Student: The target is a type II toxin-antitoxin system RelE/ParE family toxin from Pseudomonadota.

Target sequence: MKIVWTDSAKDDLINIRQYLKQSVSLQYAMKVTREVGDEVTSLIQWRSKGTYVNELEELNLSQYRQLLAGQYRIVFERGDGEIFTIHMVCHTSRNLEALLRRRILSS

Starting nanobody, numbered sequentially: QVQLQESGGGLVQAGGSLRLSCAASGSVSGIKGMTWYRQAPGKQREWVATMFSDGDAFYASSVEGRFTLSRDNAKNTVYLQMNSLKPEDTAVYYCNLATSYREYWGQGTQVTVSS

In silico complex, binder last:
């Protein structure tokens, strides 16, 4: 089992950490980003975790799943060869359909 | 299925105290944390404080030192102790609970602080 982070998903975490550091504190930013990482790492033990991303499932892209870590949504892809790819991390208040269109569906 | 119920709101004089409760009921597994938000009329909803599943608690700068989170795992309840209340703390207070799969919101409890 291998977990891979896209460059965009890594950037998402950097941006979240910077935003929370500026708006709340460094300690909170580190706690939140650690919680996101722990939720992702939990996929190693709990491979069936996650729910479908409805917008992508309707397009027959059922390999995409989502998890929550507090107020943050993690969108990942279950690929061949036991490779799980993390595509996006965003606050649950964000417009998911718009973000998916930019990140997953534009190629 | 989880249901959240806030309680403990009310009218209090400036400098007073209130304790809010957020009780979770139903089939709850995978709780990662509980968060309090507040919203005053005509304003955007504001983050107040979060308690993570390991017991770590974090607070907005506007309430730090005055508000304290605690929990009772036997009752699946998180408390927000609000001391040294100010008129600007007047708002509807909402609790939010997140699992790995979804968020739940309570209905809110009104806190009014008079000067």
């Amino acid at each position: 089992m291998k977990i891979v982070w896209t460059d965009s998903a890594k950037d998402d975490l950097i941006n979240i950490r910077q935003y929370l550091k500026q708006s709340v504190s460094l300690q909170y930013a580190m706690k939140v980003t650690r919680e996101v990482g722990d939720e992702v790492t939990s996929l190693i033990q709990w491979r069936s975790k996650g729910t479908y991303v409805n917008e992508l499932e309707e397009l027959n892209l059922s390999q995409y799943r989502q998890l929550l870590a507090g107020q943050y949504r993690i969108v990942f892809e279950r690929g061949d060869g036991e490779i799980f790819t993390i595509h996006m991390v965003c606050h649950t208040s964000r417009n998911l359909e718009a973000l998916l269109r930019r990140r997953i569906l534009s190629s | 299925q989880v249901q959240l119920q806030e309680s403990g709101g009310g009218l209090v004089q400036a400098g007073g105290s209130l304790r809010l409760s957020c009780a979770a009921s139903g089939s709850v597994s995978g709780i990662k944390g509980m968060t309090w938000y507040r919203q005053a009329p005509g304003k955007q909803r504001e983050w107040v404080a979060t308690m993570f599943s390991d017991g770590d608690a974090f607070y907005a700068s506007s309430v730090e030192g005055r508000f304290t989170l605690s929990r009772d795992n036997a009752k699946n309840t998180v408390y927000l102790q609000m001391n040294s209340l100010k008129p600007e703390d007047t708002a509807v207070y909402y609790c939010n609970l997140a699992t790995s799969y979804r968020e739940y919101w309570g209905q809110g409890t009104q806190v009014t602080v008079s000067s």

All structures and binding effects here are computed, not measured.

Would a nanobody with F58→Y and T99→D be preferred over the starting design for engaging the target?

Tutor: No, the start is predicted to bind far better. The binder's F58, in CDR2, lies against the target's helical Q27, Y28 and K31, while T99 in CDR3 only grazes target L68. The mutant adds a hydroxyl and a negative charge, but has no reliable pose to show which matters.

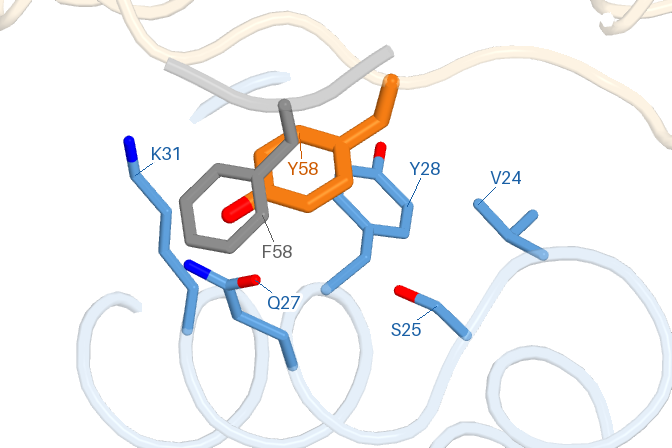
F58→Y near target Q27, Y28 and K31, with the old side chain gray, the new one orange and target residues blue. The close-ups each come from a single predicted structure, whose polar contacts are dashed; the description keeps to bonds found in a majority of the models.

Student: Tell me what F58→Y with Y101→R does to affinity.

Tutor: It lowers predicted affinity sharply. Y101 in CDR3 rests on the target's loop residues G50 and T51. Arginine replaces that flat ring with a flexible positive side chain near target K49, possibly a poor match. However, the pose is uncertain and neither mutation is isolated.

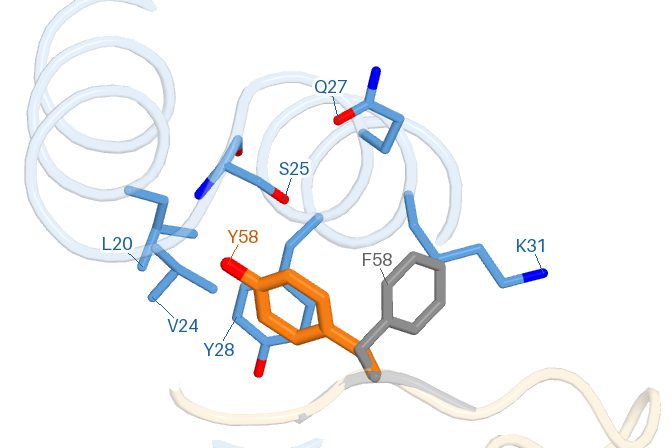
F58→Y laid onto the earlier pose, near target Q27, Y28 and K31.

Student: How does predicted affinity change with F58→A alone?

Tutor: It falls steeply, and no dependable pose remains. Alanine's methyl group cannot cover the target's Q27, Y28 and K31 as phenylalanine does, which suggests that this helix face needs a broad packing partner.

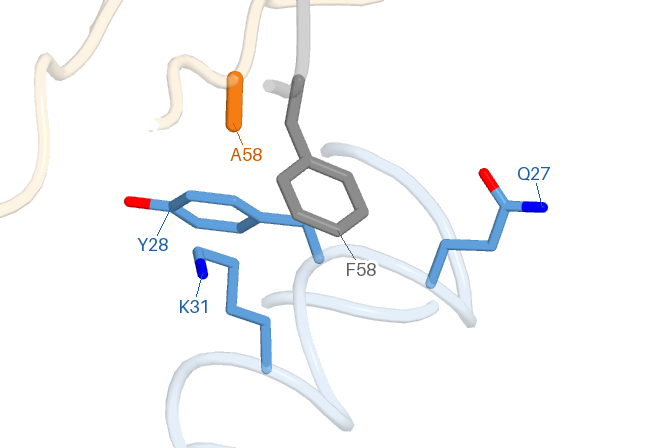
F58→A beside target Q27, Y28 and K31.

Student: Would the S100→I mutant be preferred?

Tutor: No, the start is expected to bind much better. In CDR3, S100 hydrogen-bonds to target E39 and pairs backbone to backbone with target L68. Isoleucine has no hydroxyl, and its bulk may disturb that pairing, though the mutant's placement is unresolved.

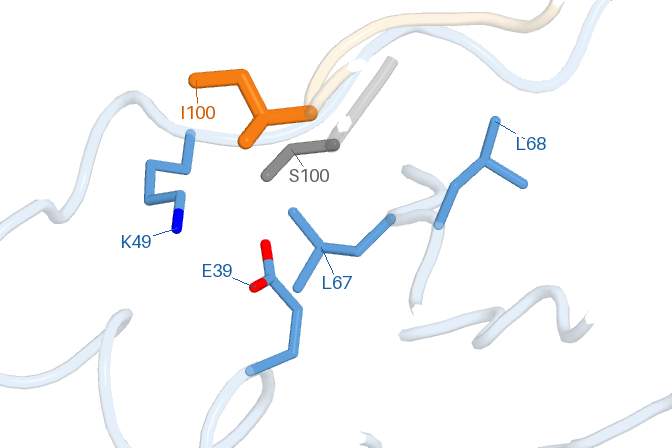
S100→I among target E39, K49, L67 and L68.

Student: What do F58→M and Y101→V together do to affinity?

Tutor: They lower it greatly in the prediction, leaving no trustworthy pose. Both new side chains are hydrophobic, but the rings that lay on the target's helix and its G50–T51 loop are gone. Flat shape may matter at either site or both.

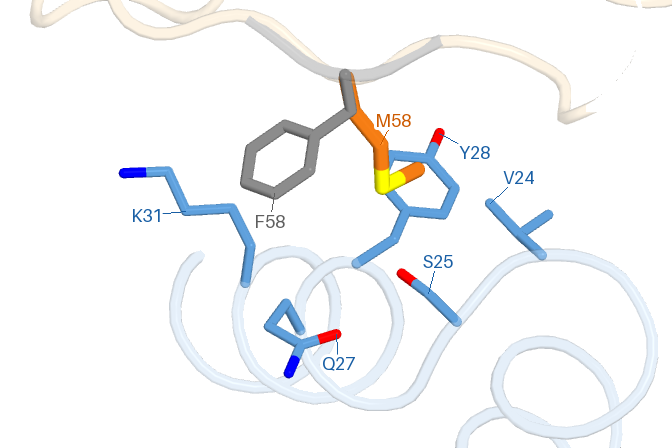
F58→M laid onto the earlier pose, near target Q27, Y28 and K31.

Student: Describe the change in predicted affinity from G33→N.

Tutor: It rises, making this the best design so far. G33 in CDR1 has no stable target contact, whereas asparagine hydrogen-bonds to target E35. Elsewhere, the binder's framework Y37 loses its hydrogen bond to target Q71, and the binder's D54 no longer sits close to the like charge of E35. The new bond, the eased repulsion or a less flexible loop could explain the gain.

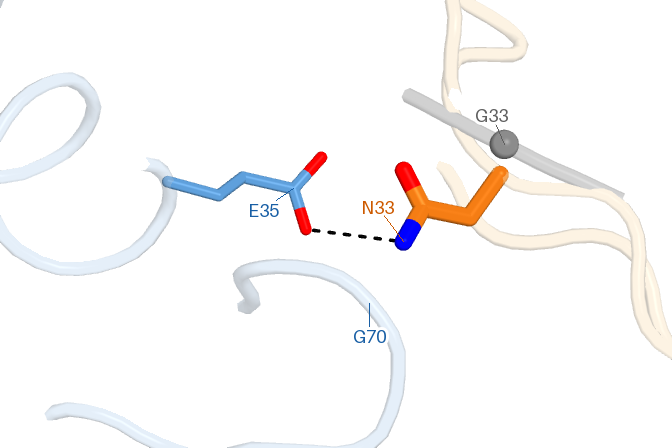
G33→N near target E35 and G70.

Student: Would adding F58→Y and E103→Q be preferred over that design?

Tutor: Yes, the mutant is predicted to bind better, and both mutations carry forward alongside N33. Y58 covers the same target residues, Q27, Y28 and K31. In CDR3, Q103 keeps glutamate's hydrogen bond to target T92, sheds the charge and also packs against T92. Neither mutation can take sole credit, but tyrosine evidently suits position 58 in this setting. The binder's N33 loses its bond to E35, so that bond seems dispensable.

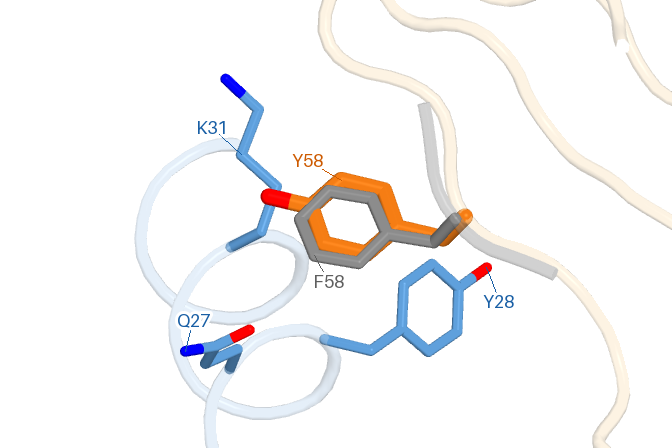
F58→Y against target Q27, Y28 and K31.

Student: Tell me what T99→F does to affinity.

Tutor: It lowers modelled affinity drastically, and the complex has no convincing pose. Threonine only brushes target L68, so the contacts don't explain this. A large ring might reshape CDR3 and displace its neighbor S100.

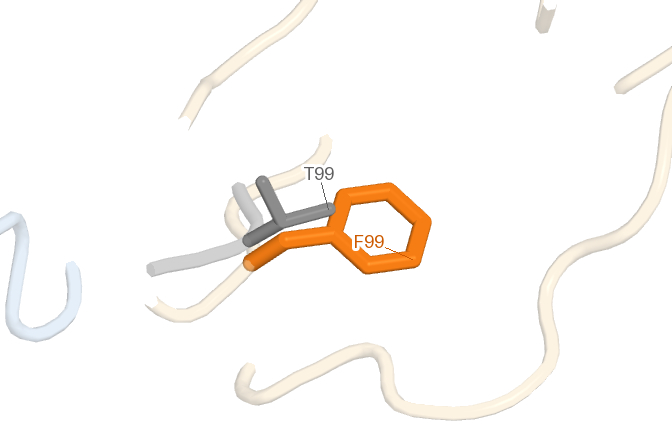
T99→F, with no target residue close enough to draw.

Student: How does predicted affinity respond to Y58→W with S100→V?

Tutor: It drops a long way, with no credible pose. Tryptophan may be too large for the patch formed by target Q27, Y28 and K31, while valine cannot make serine's hydrogen bond to target E39. Either could be responsible, so tryptophan itself remains unjudged.

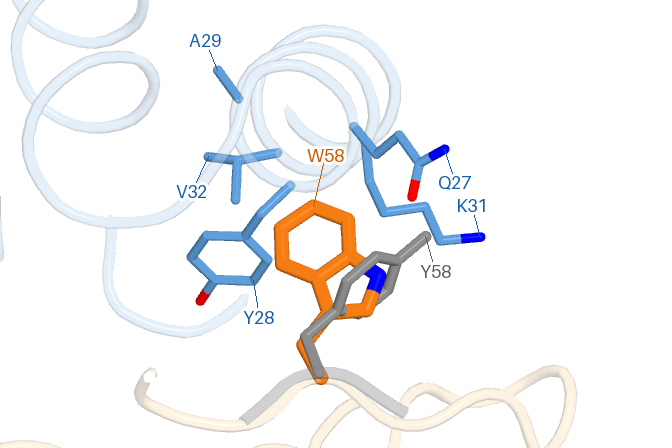
Y58→W laid onto the earlier pose, near target Q27, Y28, K31 and V32.

Student: Would S100→I be preferred now that the background has changed?

Tutor: No, the best design so far is predicted to bind far better, and the mutant again lacks a reliable pose. The changes elsewhere apparently cannot compensate for putting a branched hydrocarbon where a hydroxyl meets target E39.

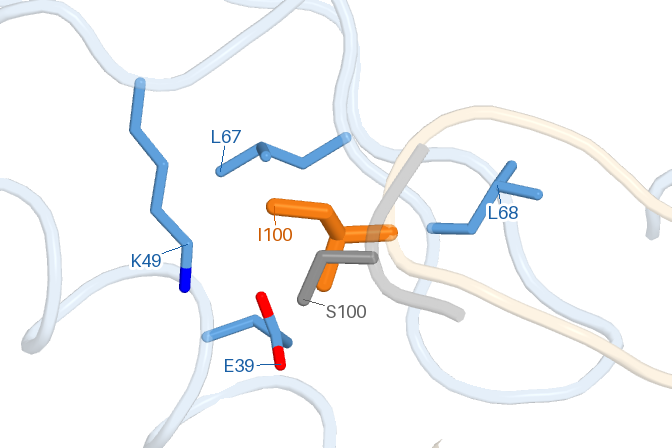
S100→I laid onto the earlier pose, among target E39, K49, L67 and L68.

Student: What do D54→Q and S100→E do to affinity?

Tutor: They lower computed affinity severely. D54 in CDR2 forms a salt bridge with target K31, although it also lies near E35. Neutral glutamine would give up both the attraction and the repulsion, while E100 would bring an acid toward target E39. With the pose unsettled, their effects cannot be separated.

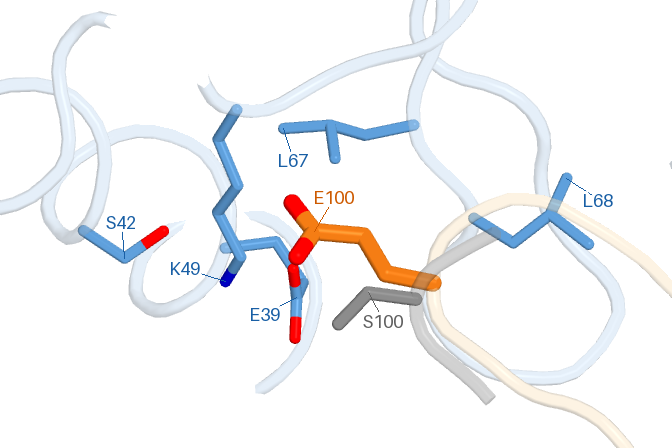
S100→E laid onto the earlier pose, near target E39, S42, K49 and L68.

Student: Describe the change in predicted affinity from S100→D.

Tutor: It falls heavily. Aspartate keeps the backbone bond to target L68, packs against E39 and K49, and even forms a salt bridge with K49. But serine's hydrogen bond to E39 gives way to neighboring negative charges, which probably outweighs those additions. Together with isoleucine, this points to a need for a small, neutral hydrogen-bond donor.

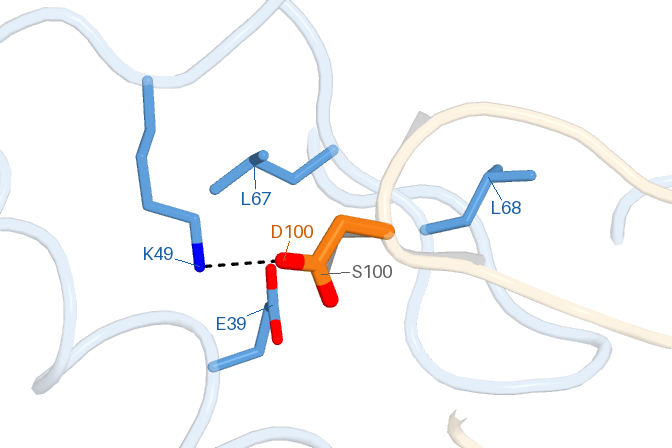
S100→D among target E39, K49, L67 and L68.

Student: Would the N33→A mutant be preferred?

Tutor: Yes, it is predicted to bind better, and it becomes the best design so far, retaining Y58 and Q103. Before the mutation, N33 sits against target G70 and hydrogen-bonds to Q71; alanine merely skims G70. Those lost contacts don't explain a gain. Perhaps a methyl group steadies CDR1 more than glycine does while taking less room than asparagine.

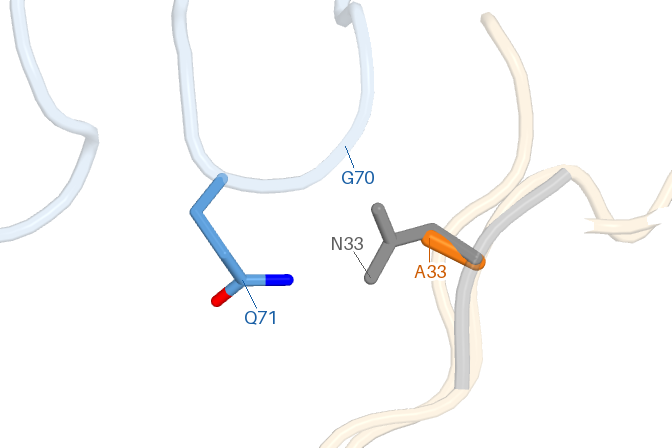
N33→A near target G70 and Q71.

Student: Tell me what Y59→E does to affinity.

Tutor: It lowers predicted affinity. Position 59, in CDR2, makes only glancing contact with target V24 as either residue, so the contacts offer no explanation. The tyrosine may help support the nanobody's own structure beside Y58.

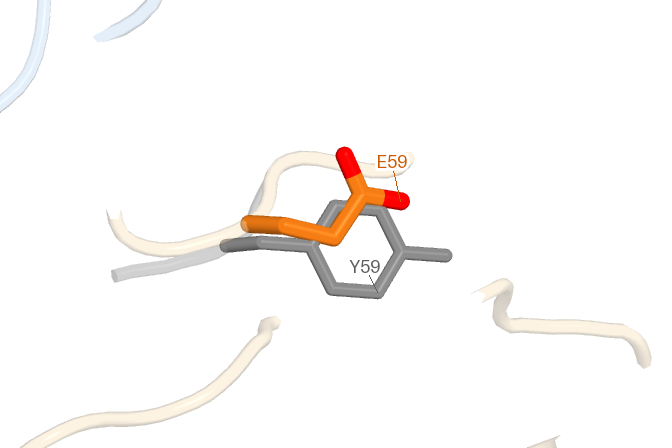
Y59→E, with no target residue close enough to draw.

Student: How does predicted affinity change with K32→F?

Tutor: It falls sharply, and the pose becomes uncertain. K32 in CDR1 forms a salt bridge with target E39, despite lying near the positive K49. Phenylalanine cannot pair with an acid, so that bridge appears to be worth more than the repulsion costs.

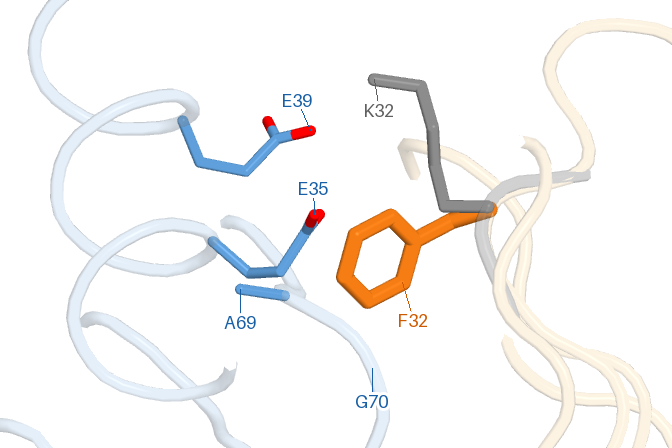
K32→F laid onto the earlier pose, near target E35, E39, A69 and G70.

Student: Would the F52→A mutant be preferred?

Tutor: No, the best design so far is expected to bind much better. F52 in CDR2 spans target Y28, K31 and E35 along the helix. A ring can pack on both tyrosine and the hydrocarbon stems of charged side chains. Alanine would probably leave a gap, and the mutant finds no dependable pose.

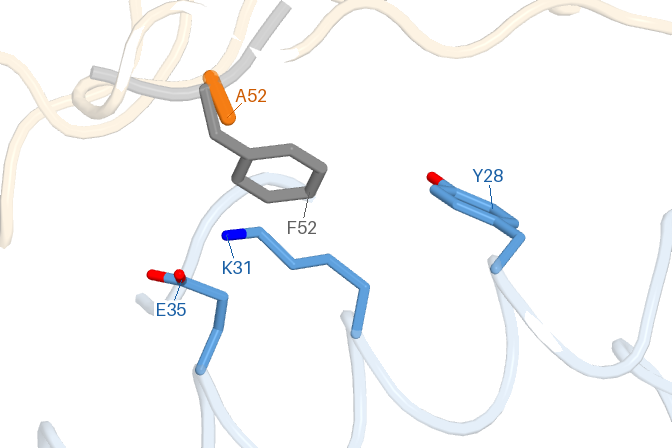
F52→A laid onto the earlier pose, beside target Y28, K31 and E35.

Student: What do Y58→L and N96→T do to affinity?

Tutor: They lower it substantially in the prediction, with no clear placement on the target. Leucine removes the ring lying on target Q27, Y28 and K31. In CDR3, the shorter threonine may not reach target Q71, which N96 hydrogen-bonds to. Both are plausible causes.

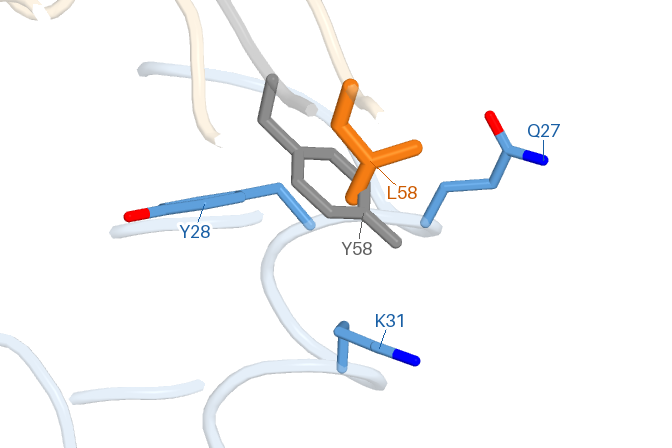
Y58→L beside target Q27, Y28 and K31.

Student: Describe the change in predicted affinity from T99→V.

Tutor: It falls steeply, again without a reliable pose. Valine is nearly threonine's shape, and the faint contact with target L68 cannot account for this. Since phenylalanine also fares badly, size alone is unlikely to be the issue; threonine's hydroxyl may help hold CDR3 in shape.

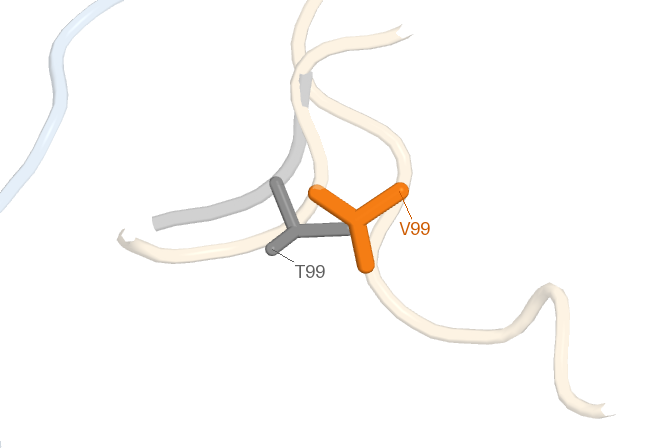
T99→V laid onto the earlier pose, with no target residue close enough to draw.

Student: Would the D56→W mutant be preferred?

Tutor: No, the best design so far is predicted to bind far better. D56 in CDR2 both rests against target K31 and forms a salt bridge with it. Tryptophan offers more surface but no negative charge. That loss or its bulk may be the cause, though the pose is too doubtful to tell.

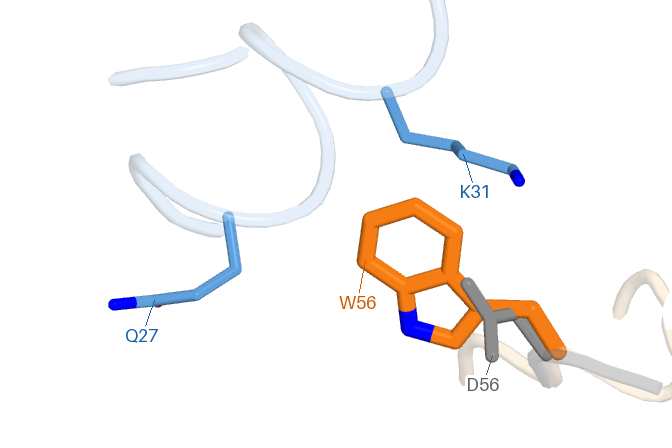
D56→W laid onto the earlier pose, near target Q27 and K31.

Student: Which design is best overall?

Tutor: The one carrying G33→A, F58→Y and E103→Q. It is predicted to bind far better than the start, with a confidently modelled interface.

Final sequence: QVQLQESGGGLVQAGGSLRLSCAASGSVSGIKAMTWYRQAPGKQREWVATMFSDGDAYYASSVEGRFTLSRDNAKNTVYLQMNSLKPEDTAVYYCNLATSYRQYWGQGTQVTVSS

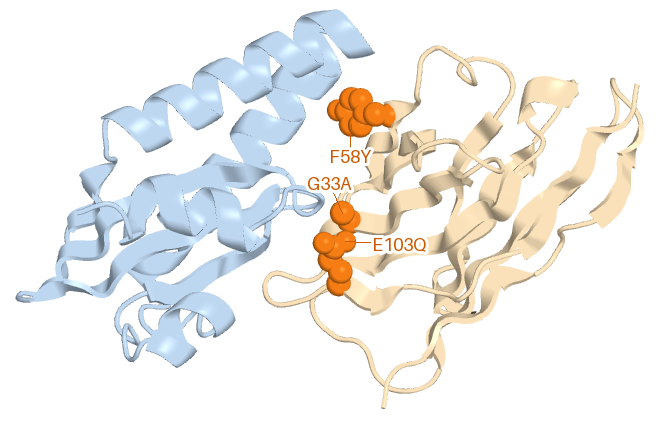
The final complex, with the target pale blue, the binder pale orange and side chains that differ from the start as orange spheres.

Student: What does this target want from a binder?

Tutor: The predictions favor aromatic rings along the target helix: the binder's F52 on Y28, K31 and E35, and tyrosine or phenylalanine at 58 on Q27, Y28 and K31. Framework W47, never varied, extends that cover over V24 and Y28. They also favor matched charges, with the binder's K32 facing E39 and its D56 facing K31, which D54 also bridges.

In CDR3, they favor serine at 100, bonding to target E39 and the L68 backbone, and threonine at 99 despite its minimal contact. Y101 lies on target K49, G50, T51 and L67, and Q103 meets T92. The binder's T35, Y37 and N96 hydrogen-bond to target Q71, while A98 sits against G70. None of these last positions is tested alone, so their individual worth is less certain.

At 33, the predictions prefer a small alanine. They argue against trimming the rings at 52 and 58, swapping the charges at 32 and 56 for aromatics, putting acidic or branched hydrophobic side chains at 100, and assuming that lightly contacting positions such as 59 and 99 are free to change.